# Tuning an antibody against a PadR family regulator

The antibody in this post covers a mixed surface on a PadR family transcriptional regulator from Actinomycetes. The patch includes a helix with exposed glutamates, a neighbouring cluster of aromatic and aliphatic side chains, and a loop rich in arginine and proline.

The target sequence: MASIRLTRPTLEVLQVLLASTDDDPAWGLRICEEAALGSGTVYPILDRLTERGWIASQEEVVPHPGRPARRFYTLTGTGRKLAEEAVRSRLGQRGTPSPALGADA

The starting design, an antibody Fv: VH: QVQLVQSGAEVKKPGASVKVSCKASGYTFTSYSIHWVRQAPGQGLEWMGYIVPRTGKTKYHQNFKDRVTMTRDTSISTAYMELSRLRSDDTAVYYCARVRKDGRYDPFFEYWGQGTTVTVSS VL: DIVMSQSPSSLSASVGDRVTITCKSSQSVYISYEGANFLAWYQQKPGKSPKLLIYWVSTLQSGVPDRFSGSGSGTDFTLTISSLQPEDFATYYCQQAGLIKTFGQGTKLEIK

Folding the sequences together gives this model.
């Protein structure tokens, strides 16, 4: 599995994904809002996480009338374990600067 | 029945600060951001920013970022907006608002507090 | 910021009239990652909080009468009230609902 540089924005996105559930899954603008990050930062992170197999995306199976189908993002089994370790490692480093930004720094 | 109840009206002098509260009920407080919107007399609506109650993360509109602080106390399901270095053009009604839920999450304000009138006068 | 400009700023109309209010944005409110236009309309009566009328351009909020309708895409949006009722005299706001939210300046609808 290709590695991902664990930047502060990437860790913020992973925390949002870890907090989501099957009955309350994450979608792009909600991730932006919860992480307090702009879409120009969040969507490239989501693309990289997808490319490296940490998350998968699916369109909403039964769209609600009056709105478009949404794209939901979920951690894979492997991605959840890696995300939990990444967040745990950051918490162990509280009081020090976060690791540097990943490939999109 | 989602409900947002705000603190009462305030009269302040220029240079002071004001802190408005917004108590939420009828839903899981940590599941939704609380947004703040103000409206000067006879004017339109102006979005100020939001707080994520689960984490305390905030996003402020550029016009307020030097003077506004948004906080929350999850133990009493209450969000706060504090505006410092008040001036007369800060006289407005201040609203808290929450987005609607339709299955998941829509970014449009279905729930609003009753508003808190803040008057800044010498 | 995306600037939302409403037209007209105010109008007078009679019960039974058809009213059209327009809203133009300084840039598209379409978010391609979401495949949607992030546009809503609110109604506000004096001394009251705003009330959500329409979201996702054209979807009526629960409890909103079907005489209200919304249309448009990209940068140009319209709120229509097909036959005004006495309770419809209010101020109407459009809103783009991206991460940084902005409202139109409002349209005051008064009794003629």
């Amino acid at each position: 599995m290709a590695s991902i540089r664990l930047t502060r924005p990437t860790l913020e996105v992973l925390q949002v994904l870890l907090a989501s559930t099957d009955d309350d899954p994450a979608w792009g603008l909600r991730i932006c809002e919860e992480a307090a990050l702009g879409s120009g930062t969040v969507y490239p992170i989501l693309d990289r996480l997808t490319e490296r197999g940490w998350i998968a995306s699916q369109e909403e199976v039964v769209p609600h009338p009056g709105r478009p189908a949404r794209r939901f993002y979920t951690l894979t089994g492997t991605g959840r374990k890696l995300a939990e370790e990444a967040v745990r490692s950051r918490l162990g480093q509280r009081g020090t600067p976060s690791p540097a930004l990943g490939a999109d720094a | 029945q989602v409900q947002l109840v705000q603190s009462g009206a305030e009269v302040k002098k220029p240079g002071a600060s004001v802190k408005v509260s917004c108590k939420a009920s009828g839903y899981t407080f940590t599941s939704y951001s609380i947004h703040w919107v103000r409206q000067a007399p006879g004017q339109g609506l102006e979005w100020m920013g939001y707080i994520v109650p689960r984490t305390g993360k905030t996003k402020y509109h550029q016009n307020f970022k030097d003077r506004v602080t948004m906080t929350r106390d999850t133990s009493i399901s209450t969000a706060y907006m504090e505006l410092s270095r008040l001036r007369s053009d800060d006289t407005a009604v201040y609203y808290c608002a929450r987005v609607r839920k339709d299955g998941r999450y829509d970014p449009f304000f279905e729930y609003w507090g009753q508003g808190t009138t803040v008057t800044v006068s010498s | 910021d995306i600037v939302m400009s409403q037209s007209p700023s105010s109008l007078s109309a009679s019960v039974g009239d058809r009213v059209t209010i327009t809203c133009k944005s300084s840039q598209s409110v379409y978010i391609s990652y979401e495949g949607a236009n992030f546009l809503a309309w609110y109604q506000q009566k004096p001394g009251k909080s705003p009330k959500l009328l329409i979201y996702w351009v054209s979807t009526l909020q629960s409890g909103v009468p079907d005489r209200f309708s919304g249309s448009g895409s990209g940068t140009d949006f319209t709120l229509t009230i097909s036959s005004l009722q006495p309770e419809d005299f209010a101020t109407y706001y459009c809103q783009q609902a991206g991460l940084i939210k902005t409202f139109g300046q409002g349209t005051k609808l008064e009794i003629k």

The structures and outcomes here all come from computer prediction, and nothing has been measured in a lab. Antibody residues are labelled heavy or light and numbered sequentially along each chain, not by an antibody scheme. All other residues belong to the target. Each mutant is built on the best design so far and compared with it.

## 1. Heavy Val52→Asn + heavy Lys57→Val

Both positions lie in CDR-H2. Heavy Val52 rests against target Glu34, while heavy Lys57 lies along Ala35 and Ala36 and forms a salt bridge with Glu12, close to Arg8. Here is the call for this pair: predicted binding is sharply down.

The new side chains only graze the target, and the bridge to Glu12 is gone. Lost packing and lost charge pairing are both plausible causes, but their shares cannot be separated. The starting design stays.

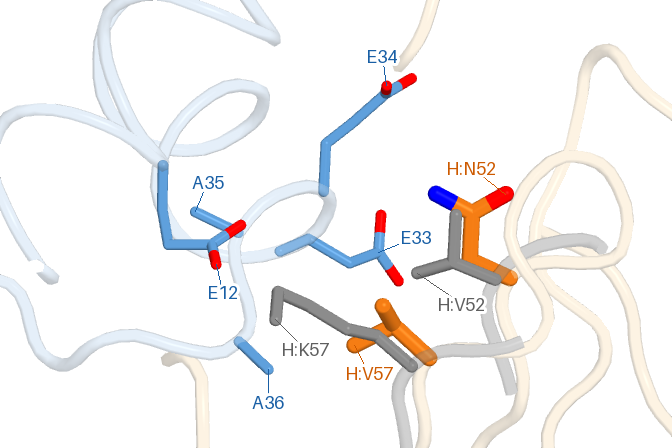
Heavy Val52→Asn + heavy Lys57→Val, with old side chains in gray, new ones in orange, and target residues including Glu12, Glu34 and Ala36 in blue. Throughout, dashed lines are the polar contacts of just the one model drawn; some don't hold up in repeat predictions, and the text doesn't count them.

## 2. Light Tyr33→Gly

Light Tyr33, in CDR-L1, leans on target Tyr43. Compared with the best design so far, glycine here produces looser predicted binding.

With no side chain, the position hardly reaches Tyr43, which suggests that the ring's packing is useful. Glycine may also make the loop floppier. The mutation is dropped.

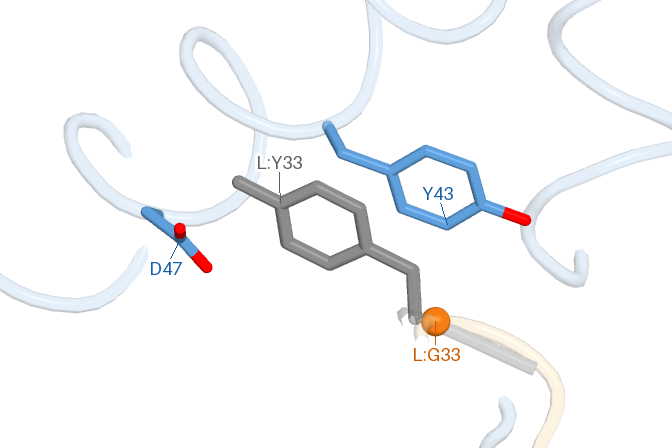
Light Tyr33→Gly beside target Tyr43 and Asp47.

## 3. Light Phe38→Trp

Light Phe38, also in CDR-L1, sits against the hydrophobic pair of target Trp27 and Leu29. With tryptophan in its place, the computed affinity falls.

The larger ring still meets both residues, but light Glu34 loses its hydrogen bond to the Gly28 backbone, and light Leu99 comes away from Cys32. The extra bulk probably nudges its neighbours out of position, so phenylalanine stays.

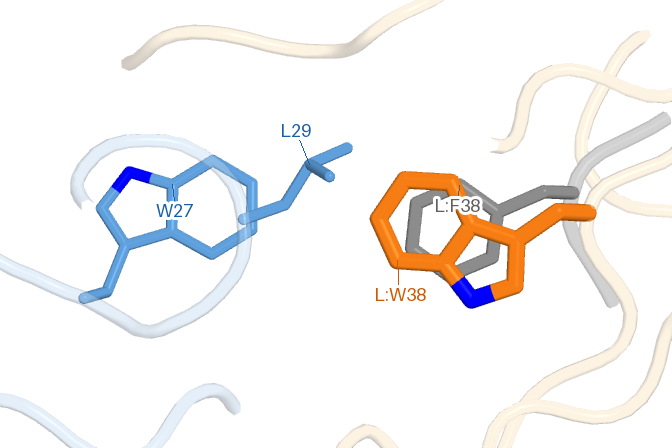
Light Phe38→Trp with target Trp27 and Leu29.

## 4. Heavy Ser33→Tyr

Heavy Ser33, in CDR-H1, makes only glancing contact with target Glu33. Put simply, tyrosine here is predicted to make the antibody stick far less tightly.

The new ring lies against Glu33 and Glu34 and hydrogen-bonds to Glu34 and the Arg30 backbone, while light Lys101 gains a salt bridge to Glu33. However, heavy His35 loses its hydrogen bond to Glu33, and heavy Lys57 leaves Ala35. A large residue seems to disturb an arrangement worth more than the contacts it adds. Serine is kept.

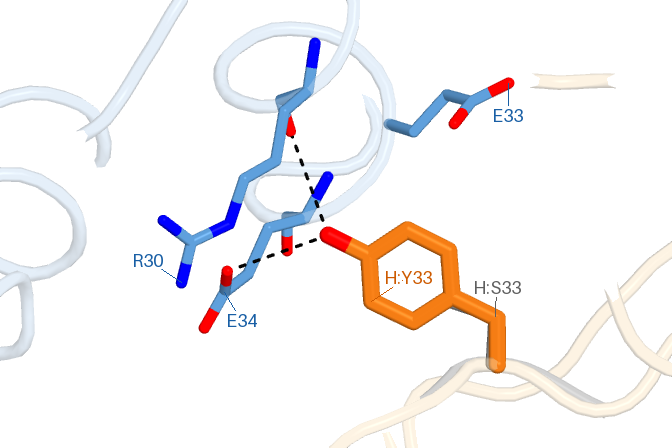
Heavy Ser33→Tyr with target Arg30, Glu33 and Glu34.

## 5. Light Leu99→Ile

Light Leu99, in CDR-L3, touches target Cys32 and Glu33. The call for isoleucine: predicted binding is essentially flat.

Isoleucine keeps those contacts and also reaches Leu29, while light Phe38 slips off Trp27. This looks like an even trade between similar hydrophobic side chains, and leucine remains.

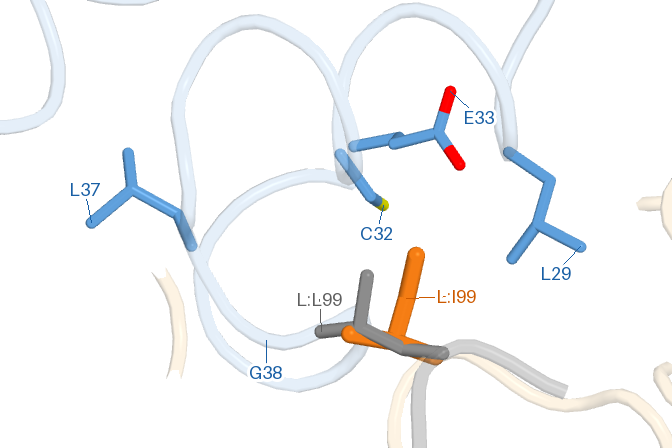
Light Leu99→Ile near target Leu29, Cys32 and Glu33.

## 6. Heavy Tyr50→Asn

Heavy Tyr50, in CDR-H2, presses against target Glu33 and hydrogen-bonds to its backbone. Set against the best design so far, asparagine gives much looser modelled binding.

The short amide scarcely reaches Glu33, and the hydrogen bond disappears. Contacts shift elsewhere too, with heavy Tyr105 no longer resting on Glu33. Tyrosine's reach probably helps seat the antibody on this helix, and it stays.

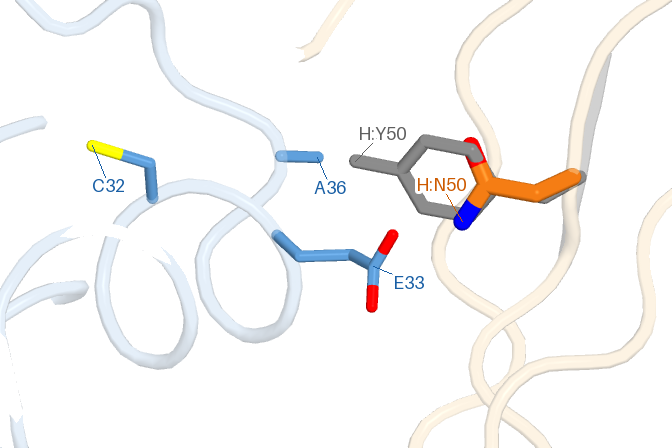
Heavy Tyr50→Asn with target Cys32, Glu33 and Ala36.

## 7. Heavy Ser33→Tyr + light Glu34→Val

Heavy Ser33 skims target Glu33. Light Glu34, in CDR-L1, lies against Trp27 and hydrogen-bonds to Tyr43 and the backbone of Gly28 and Leu29. With both mutations, the expected affinity falls steeply.

The prediction yields no reliable placement for this mutant, so its contacts cannot be read. Valine's side chain cannot form glutamate's hydrogen bonds, but heavy Ser33→Tyr is very costly by itself, leaving valine's part unknown. Neither mutation is kept.

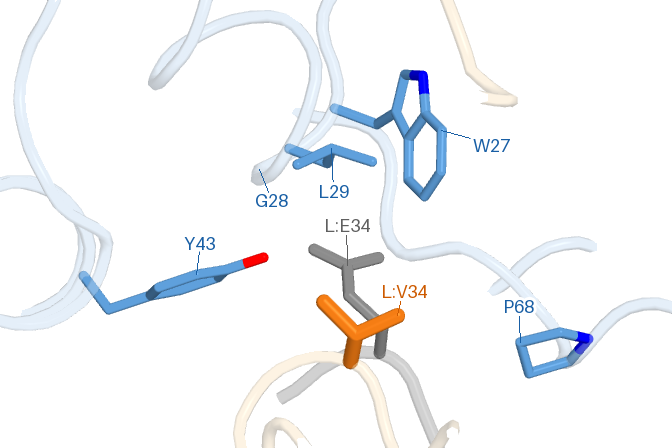
Light Glu34→Val with target Trp27, Gly28, Leu29 and Tyr43.

## 8. Heavy Ser33→Asp + light Trp56→Tyr

Heavy Ser33 sits at the edge of target Glu33, and light Trp56, in CDR-L2, covers Arg67 and Pro68. In short, this pair is predicted to make the antibody hold on less tightly.

The aspartate forms a salt bridge with Arg30 but also brings negative charge up against Glu33. The tyrosine keeps Arg67 and loses Pro68. Charge repulsion, the smaller ring or both could be responsible, and the pair is discarded.

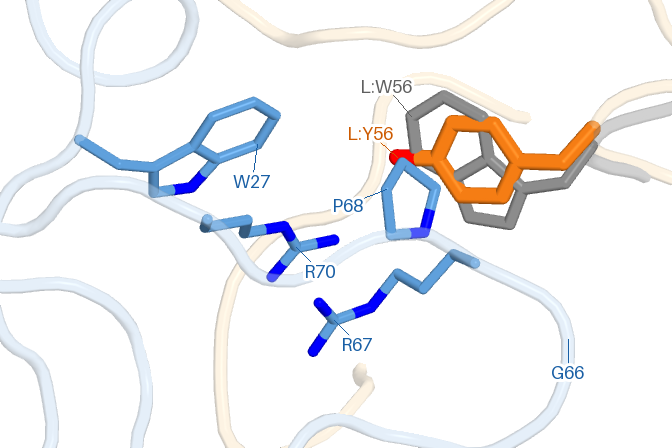
Light Trp56→Tyr near target Gly66, Arg67 and Pro68.

## 9. Heavy Thr58→Ile

Heavy Thr58, in CDR-H2, just brushes target Ala36. Here the call is that computed binding is about level.

Isoleucine makes the same faint contact, so the position probably contributes little with either side chain. Threonine stays.

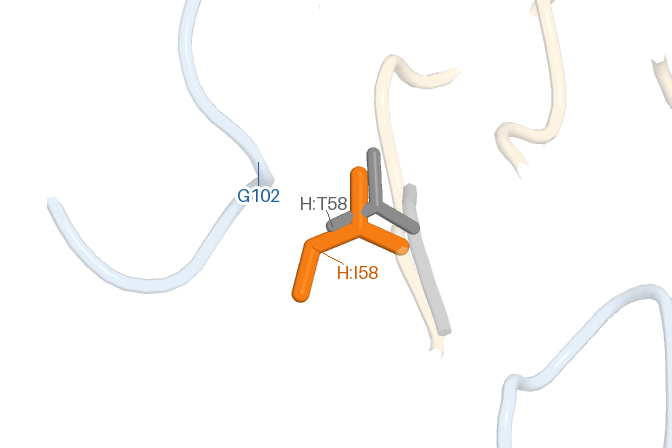
Heavy Thr58→Ile, shown with target Gly102.

## 10. Heavy Tyr50→His

This mutant returns to heavy Tyr50, which lies against target Glu33 and bonds to its backbone. Relative to the best design so far, histidine produces looser predicted binding.

Histidine preserves both the packing and the hydrogen bond, which may be why it costs less than asparagine. The contacts do not explain why it still trails tyrosine. It is not carried forward.

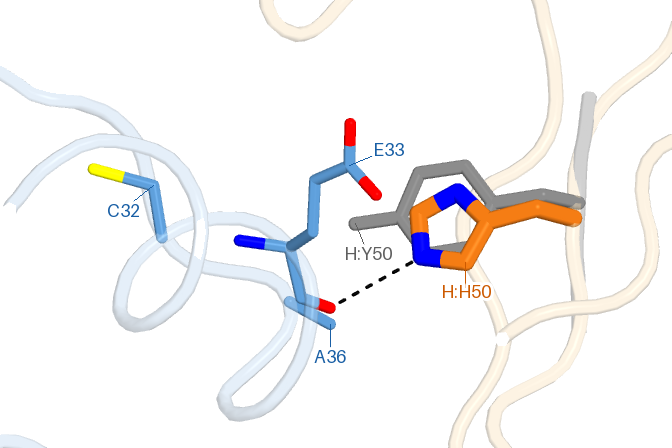
Heavy Tyr50→His with target Cys32, Glu33 and Ala36.

## 11. Light Tyr33→Ser

The ring of light Tyr33 rests on target Tyr43. With serine there, the modelled affinity drops.

Serine still touches Tyr43 and adds a hydrogen bond to it, but light Glu34 loses its bond to the Gly28 backbone. Together with the glycine result, this suggests that small residues offer too little at this position. Serine is set aside.

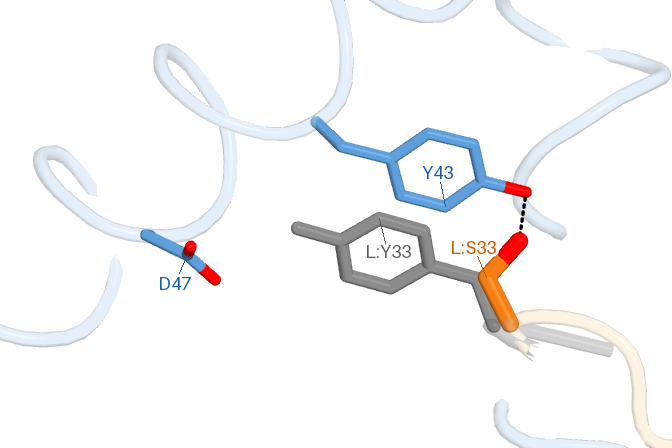
Light Tyr33→Ser beside target Tyr43 and Asp47.

## 12. Light Tyr33→Arg

The same light Tyr33, partner of target Tyr43, now becomes arginine. Put simply, the mutation is predicted to make the antibody stick more tightly.

Arginine still lies against Tyr43, and its charged tip forms a salt bridge with Asp47. Nearby, light Glu34 and light Leu99 settle onto Leu29, although heavy Tyr105 loses its packing with Glu33. The likely advantage is a side chain long enough to keep the packing while adding a charge pair. This mutant becomes the best design so far.

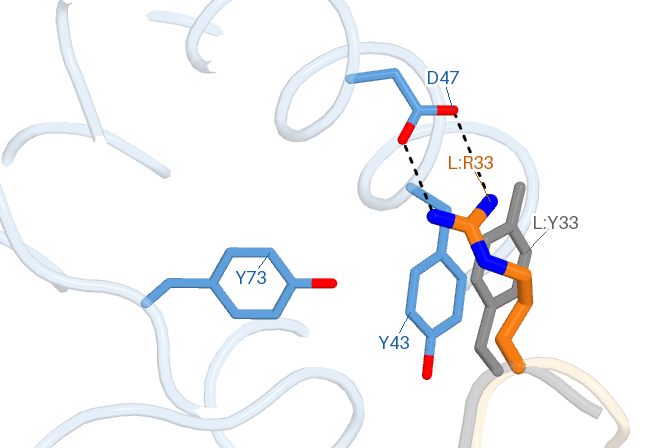
Light Tyr33→Arg with target Tyr43, Asp47 and Tyr73.

## 13. Heavy Ser33→Glu + heavy Tyr50→Arg

Both positions face target Glu33, heavy Ser33 lightly and heavy Tyr50 through packing and a hydrogen bond to its backbone. The call for this pair: predicted binding is down by a wide margin.

The arginine keeps that hydrogen bond and forms a salt bridge with Glu33, as does light Lys101. But the new glutamate puts a like charge beside Glu33, heavy His35 loses its bond there, and heavy Lys57 leaves Ala35. Those losses echo heavy Ser33→Tyr and hint at crowding, though neither mutation is tested alone. Both are dropped.

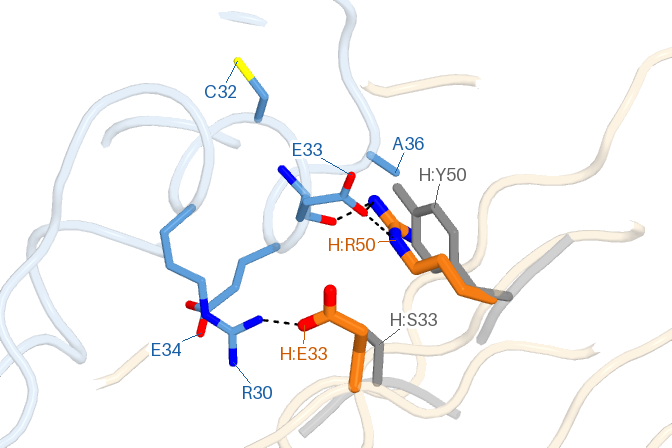
Heavy Ser33→Glu + heavy Tyr50→Arg near target Arg30, Glu33 and Glu34.

## 14. Heavy Tyr105→Lys

In the best design so far, heavy Tyr105 of CDR-H3 leans on target Arg30, and its backbone hydrogen-bonds to Arg70. Compared with that design, lysine produces tighter predicted binding.

Lysine forms salt bridges with target Asp24 and Glu34, which appear to outweigh its closeness to the positive Arg30. The backbone of heavy Arg104 also gains a hydrogen bond to Trp27, while that of heavy Ser31 loses its bond to Arg30. The mutation is carried forward alongside light Arg33.

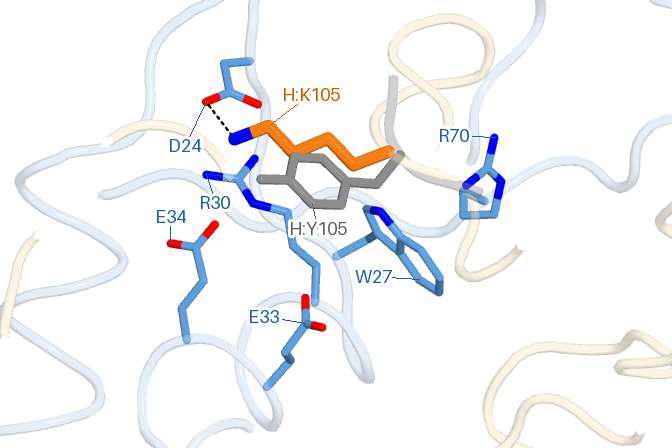
Heavy Tyr105→Lys among target Asp24, Arg30, Glu34 and Arg70.

## 15. Heavy Pro53→Ala + heavy Arg104→Tyr

Heavy Pro53, in CDR-H2, has no lasting contact with the target. Heavy Arg104, in CDR-H3, lies over Pro25 and Phe72, with its backbone bonded to Trp27. With these mutations, the computed affinity rises.

Tyrosine keeps those contacts and adds packing and a hydrogen bond with Glu60, while the alanine stays clear of the target. Elsewhere, light Leu99 loses some packing and heavy Arg100 ends up near the like-charged Arg67. An aromatic ring plausibly suits the proline and phenylalanine surface, but an indirect effect of alanine on loop shape cannot be excluded. Both mutations are kept.

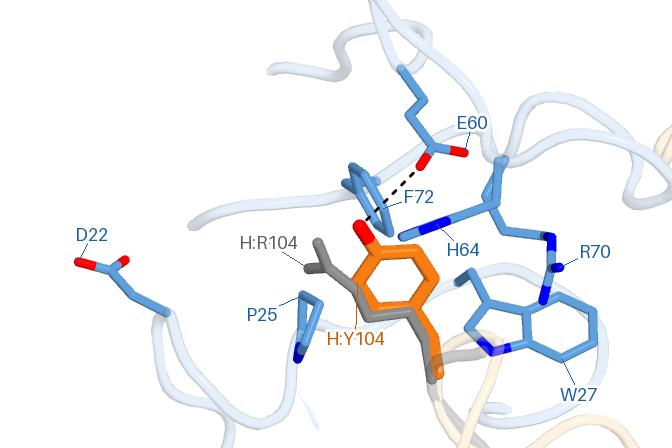
Heavy Arg104→Tyr with target Pro25, Trp27, Glu60 and Phe72.

## 16. Light Thr59→Gln

Light Thr59, in CDR-L2, touches target Gly66 and hydrogen-bonds to its backbone. Simply put, with glutamine the antibody is expected to stick about as well as before.

Glutamine reproduces both interactions, although heavy Tyr104 loses its hydrogen bond to Glu60. Either polar side chain seems able to serve here, and threonine stays.

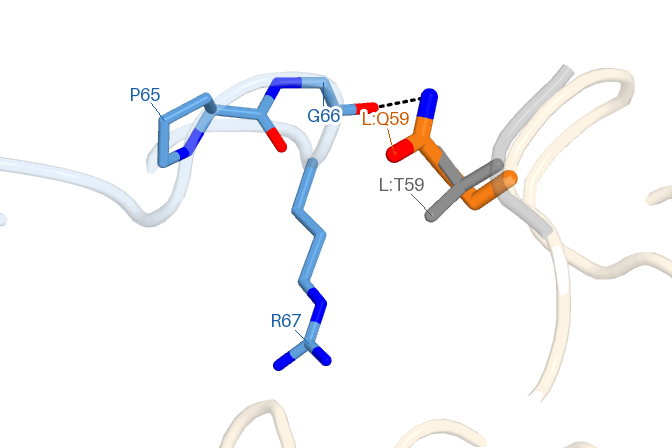
Light Thr59→Gln beside target Pro65, Gly66 and Arg67.

## The final design

The best design overall is mutant 15, which carries light Tyr33→Arg + heavy Pro53→Ala + heavy Arg104→Tyr + heavy Tyr105→Lys. Its predicted binding is far better than that of the starting design, and its interface is modelled with confidence.

Its sequence: VH: QVQLVQSGAEVKKPGASVKVSCKASGYTFTSYSIHWVRQAPGQGLEWMGYIVARTGKTKYHQNFKDRVTMTRDTSISTAYMELSRLRSDDTAVYYCARVRKDGYKDPFFEYWGQGTTVTVSS VL: DIVMSQSPSSLSASVGDRVTITCKSSQSVYISREGANFLAWYQQKPGKSPKLLIYWVSTLQSGVPDRFSGSGSGTDFTLTISSLQPEDFATYYCQQAGLIKTFGQGTKLEIK

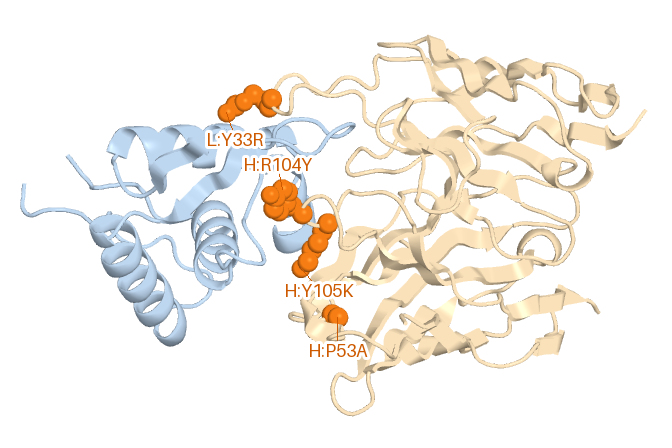
The whole final complex, with the target in pale blue, the antibody in pale orange, and the side chains that differ from the start as orange spheres.

## What this target wants from a binder

The predictions favor long, positively charged side chains where they can reach the target's acids without upsetting nearby contacts. Light Arg33 pairs with Asp47 while covering Tyr43, a job that glycine and serine do less well, and heavy Lys105 pairs with Asp24. They also favor heavy Tyr104 across Pro25, Glu60 and Phe72, at least in company with heavy Ala53.

Around target Glu33, the predictions favor keeping the existing fit: a small serine at heavy 33, with heavy His35 and a full-length tyrosine at heavy 50 supplying hydrogen bonds. Over Trp27 and Leu29, they prefer phenylalanine to tryptophan at light 38. Light 99 accepts leucine or isoleucine, and light 59 accepts threonine or glutamine.

The modelled interface also rests on heavy Val52 against Glu34, heavy Lys57 with Glu12, light Glu34 on Tyr43 and the Leu29 backbone, and light Trp56 over Arg67 and Pro68. These are changed only in paired mutants, all predicted to bind less well, so keeping them is the cautious choice. The salt bridge from heavy Asp106 to Arg70 is present but untested.

What the predictions disfavor is bulk, and probably negative charge, at heavy 33, along with shorter side chains at heavy 50 or light 33. A new hydrogen bond or salt bridge is no guarantee of a gain, so judge each one together with what its neighbours give up.